Mutations in a minibinder against HslV

The target is the ATP-dependent protease subunit HslV from Bartonella henselae.

Target sequence: MAEHKPDIMYGTTIITVRKGGKVVMAGDGQVSLGQTIMKGNARKVRRLGKSGAVIAGFAGATADAFTLLERLETKLEQYPDQLMRACVELAKDWRTDRYLRRLEAMMLVADKKITLALTGLGDVLEPEDGIMAIGSGGNFALSAARALIDMDLDAETIARKAMNIAAKICVYTNDHFTIETLDAELSSLEKAI

Starting minibinder sequence: GSEEAARRRRLYRFLLRNQFGISEGETNYDSEPRFRLYPPDGRVLDATAAEIVAYWRRALLGE

Predicted structure:
């Protein structure tokens, strides 16, 4: 009989929106074990780095999040103001470390310049349009944010509206959000306007 | 062995669900937005969601 693993860490929606000189990351508060809500006020988004200049969101088991966030903080200390380099080095460790490589997790990270997603495969992903979402409700939040991005709304308003839609659709997403915002560089398109 | 193959398949399914909100075997991938992918070997690739899923399938499943 194949062993069935419980879905203990699933129930995450994290979205990041980069618009108008801001980058916002929002995450819901729900932690589920199968169909049981274990917690409603988890902080899935945190500020990291010197002066809180990096925001990170995590999908996966809570203990795994602490481990990966601690490792990211160490890389940020080693590579100040070099988020891409810090993330590439973390991804290398994550892929090769016997303990870390077994973790099933994904992390979103953003600073004033870039937004990245990291996986245990060792790759790093960067979206071209300033919107990225992860987790079980991620597609709902992403779809809503894409519908709103060209409206006269700021990044935080878009992120909150998108998360509210995800919370109404995804049984693993609640409406207790943690939201962090950074000042961000304008894109080339935004500068030309 | 078979334990490692099972681990790779679980990771593949986790990535699909948590990045794109899809299940293994689904073919309706969002072709937008585009991404820049940085594999561990140091390449820099411009990719659609479908191309990223294909990359993950090859890297984890050998397909």
């Amino acid at each position: 009989m194949a062993e069935h693993k419980p879905d203990i860490m699933y129930g995450t929606t994290i979205i990041t929106v980069r618009k108008g000189g801001k980058v916002v990351m929002a995450g819901d508060g729900q932690v589920s074990l199968g169909q049981t809500i274990m917690k409603g006020n988890a902080r899935k988004v945190r500020r990291l780095g010197k002066s809180g200049a990096v925001i990170a969101g995590f999908a996966g088991a809570t203990a795994d999040a602490f481990t990966l966030l601690e490792r990211l903080e160490t890389k940020l200390e080693q590579y100040p103001d070099q988020l891409m380099r810090a993330c590439v080095e973390l991804a290398k460790d994550w892929r090769t470390d016997r303990y870390l490589r077994r973790l099933e997790a994904m992390m979103l990270v953003a600073d004033k310049k870039i937004t990245l997603a990291l996986t245990g495969l060792g790759d790093v992903l960067e979206p071209e349009d300033g919107i990225m979402a992860i987790g079980s409700g991620g597609n709902f939040a992403l779809s809503a944010a894409r519908a709103l991005i060209d409206m006269d709304l700021d990044a935080e308003t878009i992120a909150r509206k998108a998360m509210n839609i995800a919370a109404k659709i995804c049984v693993y997403t609640n409406d207790h959000f943690t939201i962090e915002t950074l000042d961000a560089e304008l894109s080339s398109l935004e500068k030309a306007i | 062995g078979s334990e490692e193959a099972a681990r790779r398949r679980r990771l593949y399914r986790f990535l699909l669900r948590n990045q794109f909100g899809i299940s293994e075997g689904e073919t309706n991938y969002d072709s937008e937005p585009r991404f820049r992918l940085y594999p561990p070997d140091g390449r820099v690739l411009d990719a659609t969601a479908a191309e990223i899923v294909a990359y993950w399938r090859r890297a984890l499943l050998g397909e």

All structures and binding effects described here are computed predictions, not measurements.

Candidate 1, L15W, is predicted to be a worse binder than the starting design, which serves as the reference. In the binder's first helix, L15 rests against target M106 and T119. Tryptophan keeps both, reaches target G120 and L121, and hydrogen bonds to the backbone of target A105. However, binder E4 and R7 lose their links to target R101, with E4 switching to target R102, so the large ring may displace the helix. The mutation is dropped.

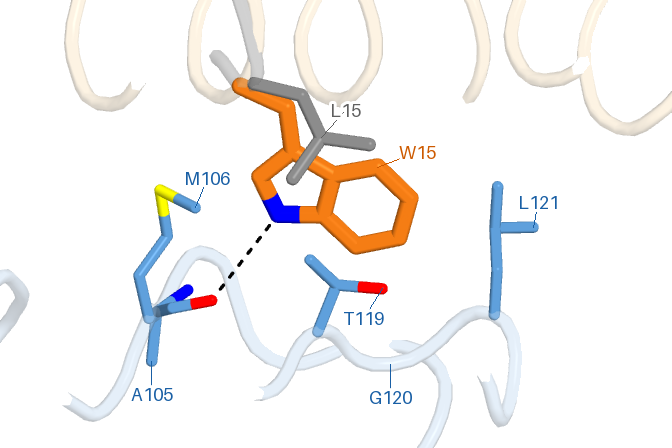
L15W beside target A105, M106, T119 and L121, with the old side chain gray, the new one orange and target residues blue. The close-ups each come from a single predicted structure, whose polar contacts are dashed; the text counts only contacts that most of the models share.

With F14M and R17H, both in the first helix, predicted binding is worse. Binder F14 lies against target Y10, E104, A105 and M106, whereas methionine keeps only E104 and A105. Binder R17 hardly reaches the target, and histidine there adds a hydrogen bond to target S136. Lost aromatic packing is a plausible cause, though the two effects cannot be separated. Neither mutation is kept.

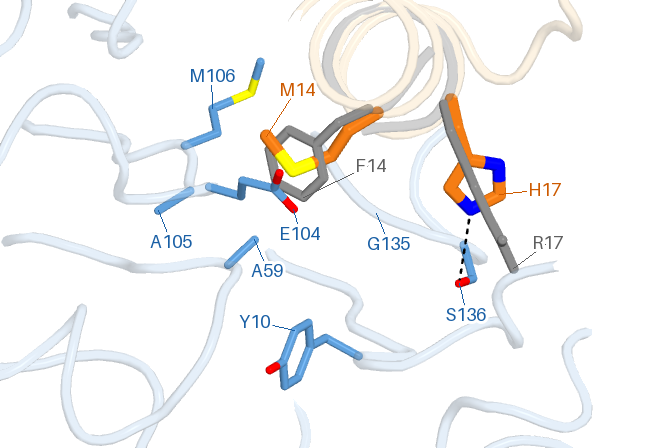
F14M and R17H with target Y10, E104, A105, M106 and S136.

Under E32D and L37I, predicted affinity goes down sharply. In the reference, the backbone of binder loop residue E32 hydrogen bonds to target R146, and L37 in the binder's strand sits against target D123 and L125. The candidate cannot be placed reliably on the target, so there are no new contacts to explain why such conservative mutations cost so much. Both are discarded.

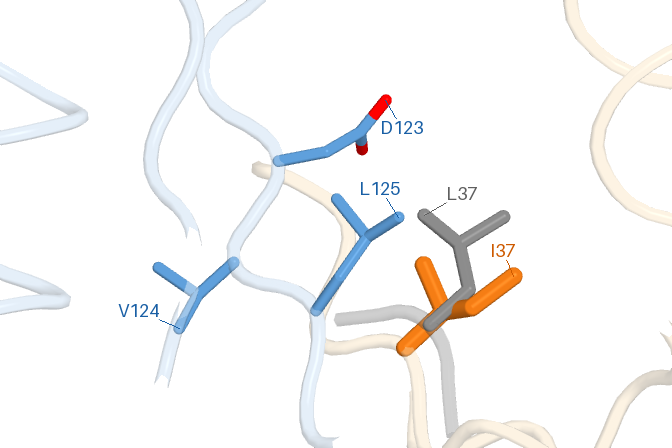
L37I with target D123, V124 and L125.

For L15M with Q19M, both in the first helix, predicted binding is higher. Binder M15 keeps leucine's contacts with target M106 and T119 and adds L121. Binder M19 keeps glutamine's contacts with target M106 and L125 and adds I134. Flexible, nonpolar side chains probably suit this largely hydrophobic face of the target's strands, though either mutation could supply the gain. This candidate becomes the reference.

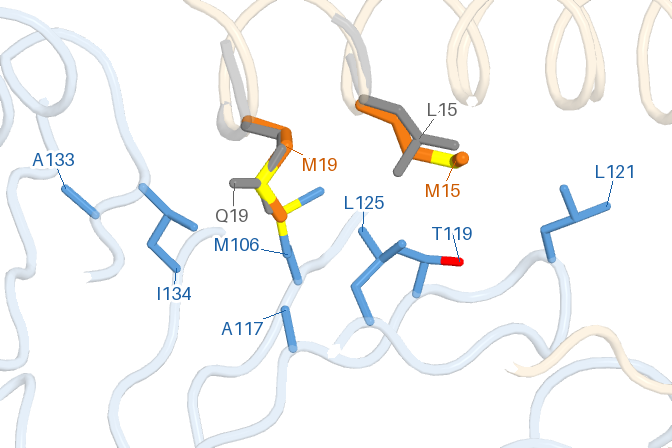
L15M and Q19M with target M106, T119, L121, L125 and I134.

In modelled binding, the candidate with E4W and W56I is badly impaired. Near the start of the first helix, binder E4 forms a salt bridge with target R101, while tryptophan finds no stable partner. In the second helix, binder W56 covers target L121 and L125 and hydrogen bonds to target D123, but isoleucine retains only the L121 contact. Either loss could account for the result, and the reference stands.

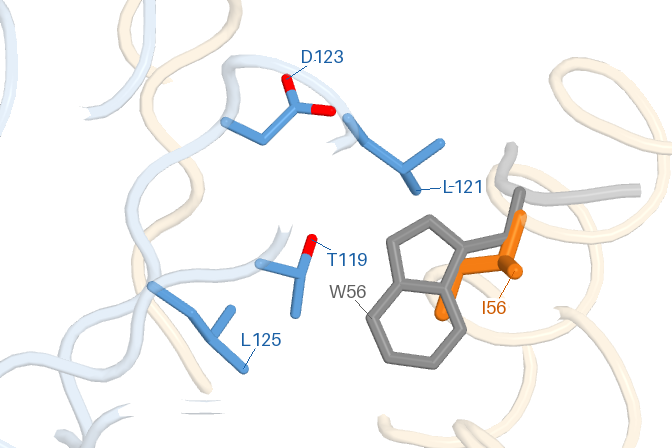
W56I with target L121, D123 and L125.

Candidate 6, P33R with Y55R, is expected to be a better binder. In the loop before the binder's strand, P33 leans on target R146. Arginine instead hydrogen bonds to the backbone of target I131 and lies against target L142, although it brings a like charge near R146. In the second helix, binder Y55 touches target L121 and D123, and arginine gives up L121 but forms a salt bridge with D123. The new polar contacts appear to outweigh the losses, which include the hydrogen bond from binder W56 to D123. Both mutations carry forward.

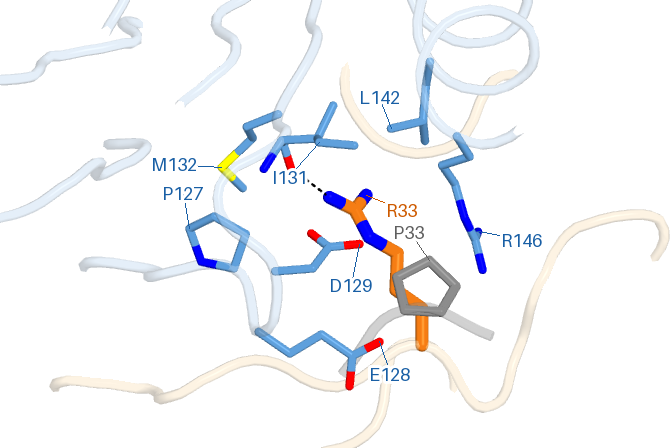
P33R with target D129, I131, L142 and R146.

Under R7E, predicted binding is essentially unaffected. Binder R7, in the first helix, hydrogen bonds to the backbone of target R101 but sits near the positive charges of target R101 and R102. Glutamate replaces this arrangement with a salt bridge to R102. The better charge match may simply offset the lost hydrogen bond, and the reference keeps R7.

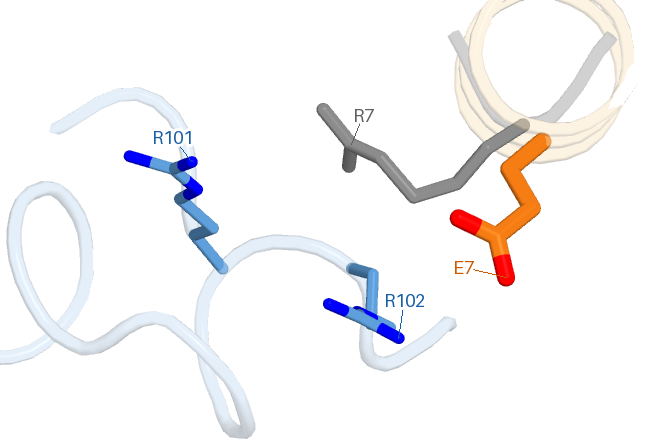
R7E with target R101 and R102.

With R7E and R33Q together, computed affinity holds steady. Here binder E7 only grazes target R102. In the loop, binder Q33 loses arginine's hydrogen bond to target I131 and most of its contact with target L142, but also removes a positive charge beside target R146. The contacts of these two binder arginines thus seem dispensable, perhaps because each comes with some repulsion. Neither mutation is adopted.

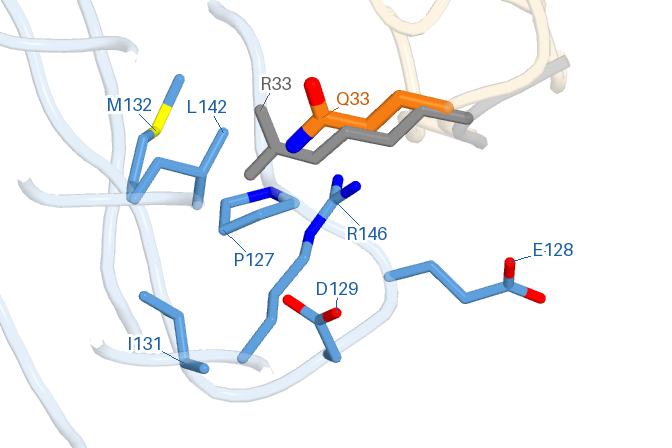
R33Q with target I131, L142 and R146.

For M15I with M19L, predicted binding is about level. Binder I15 meets target M106, T119 and L121, just as methionine does. Binder L19 keeps target M106 but loses M132 and I134, while binder L11, on the same helix, moves from target E104 to G120 and L121. This patch appears to accept several aliphatic shapes. The reference retains both methionines.

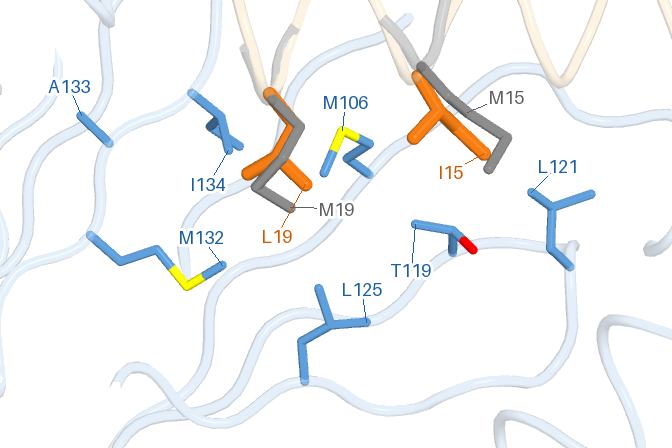
M15I and M19L with target M106, T119, L121, M132 and I134.

In modelled binding, the M15F candidate is practically unchanged. Phenylalanine occupies methionine's place against target M106, T119 and L121, and binder R17 gains a hydrogen bond to target Y10 without evident benefit. The site seems to have room for a single aromatic ring, although the larger tryptophan fares worse in the starting design. M15 stays.

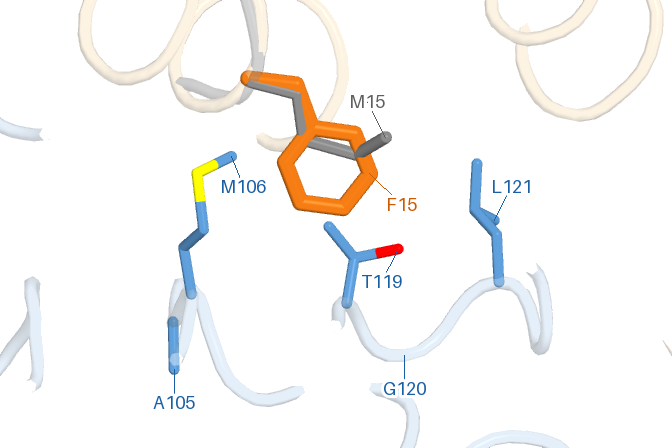
M15F with target M106, T119 and L121.

Candidate 11, F14H with L60M, is predicted to be a worse binder. In the first helix, histidine keeps phenylalanine's contacts with target E104 and A105 but loses target G60. In the second helix, binder residue 60 touches target L121 as either leucine or methionine. The smaller, more polar ring at position 14 is the likelier cause, in line with the F14M candidate, but neither tests that position alone. Both mutations are dropped.

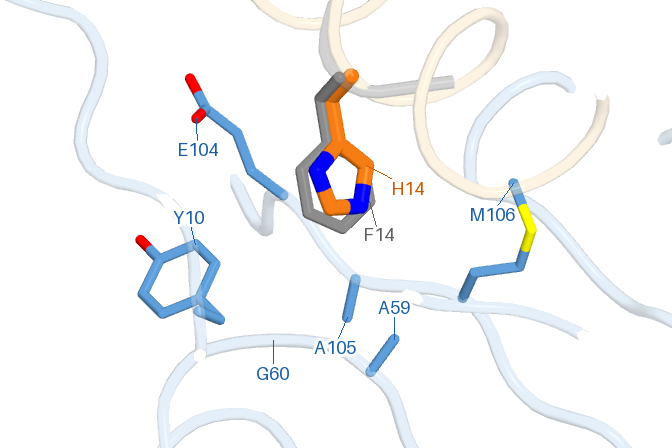
F14H with target G60, E104, A105 and M106.

Under M15L and R33P, which restore two starting residues, predicted binding is slightly worse. Binder L15 holds target T119 and L121 but lets go of M106. Binder P33 loses arginine's contacts with target I131 and L142 and merely brushes target E128. The nearby salt bridge from binder D30 to target R146 also disappears. The small cost could come from either site, and the reference is retained.

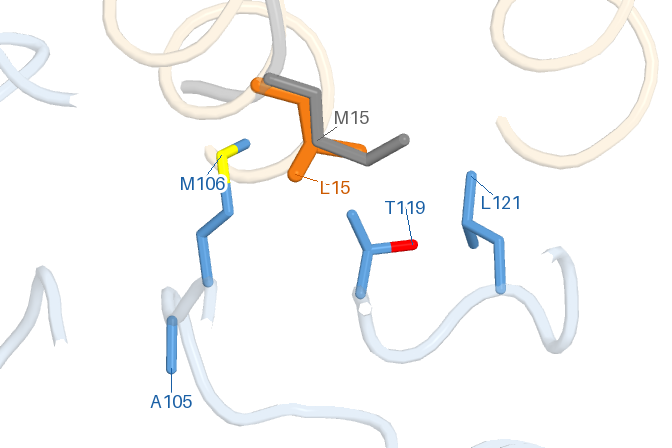
M15L with target M106, T119 and L121.

With N18W and R34K, expected affinity holds steady. In the first helix, binder N18 touches target M106 and G135, and tryptophan extends this to target Y10, A59 and S136. Both form a backbone hydrogen bond with G135. In the strand, binder K34 likewise preserves arginine's backbone pairing with target E128. These positions may work mainly through their backbones, since the extra packing brings no net gain. Neither mutation is kept.

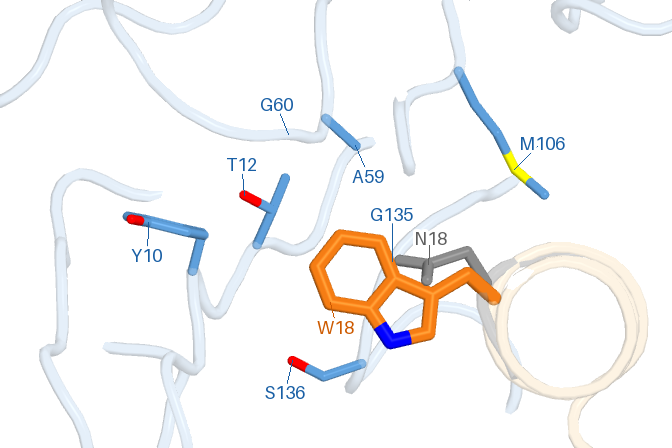
N18W with target Y10, A59, M106, G135 and S136.

For P39I, predicted binding is higher. At the end of the binder's strand, proline only skims target G122 and D123, and isoleucine only skims D123, so direct contacts do not explain the gain. Elsewhere, binder M19 and F35 pick up target L125, and binder W56 regains its hydrogen bond to target D123. Isoleucine favors strand geometry and may let the neighboring structure settle more closely. The mutation is kept.

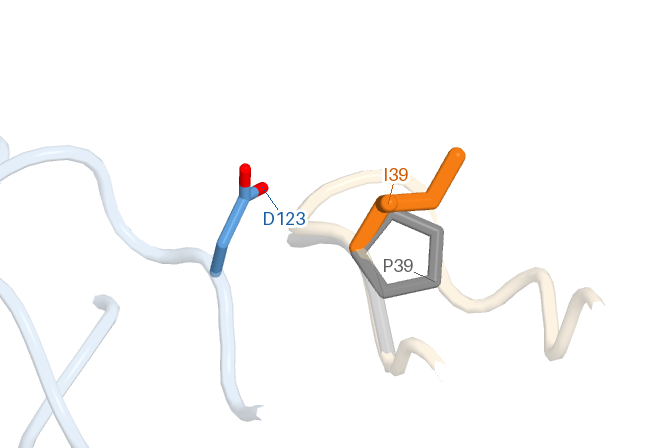
P39I with target D123.

The best design overall is this candidate, which carries L15M, Q19M, P33R, P39I and Y55R. It has a confidently modelled interface and is predicted to bind far better than the starting design.

Final sequence: GSEEAARRRRLYRFMLRNMFGISEGETNYDSERRFRLYIPDGRVLDATAAEIVARWRRALLGE

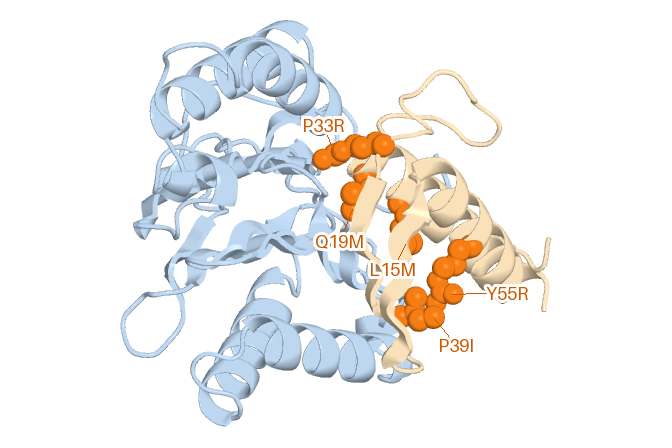
The final complex, with the target pale blue, the binder pale orange and side chains that differ from the start as orange spheres.

The predictions favor a binder that combines hydrophobic packing with strand pairing. On the first helix, positions 15 and 19 suit nonpolar side chains against target M106, T119, L121, L125, M132 and I134. Methionine serves at both, and F15, or I15 with L19, does about as well. Phenylalanine appears preferable at binder position 14, against target E104 and A105. The backbones of binder residues 34, 36 and 38 pair with target E128, E126 and V124, while binder F35 and L37 cover target L125, and isoleucine is preferred to proline at binder position 39. On the second helix, the favored arrangement has R55 and W56 engaging target D123, with W56 also lying over target L121 and L125.

Binder positions 7, 18, 33 and 34 appear to tolerate some side-chain change, and added contacts alone do not guarantee a gain. The predictions argue against tryptophan at position 15, against the pairs that replace F14, and most strongly against E32D with L37I and E4W with W56I.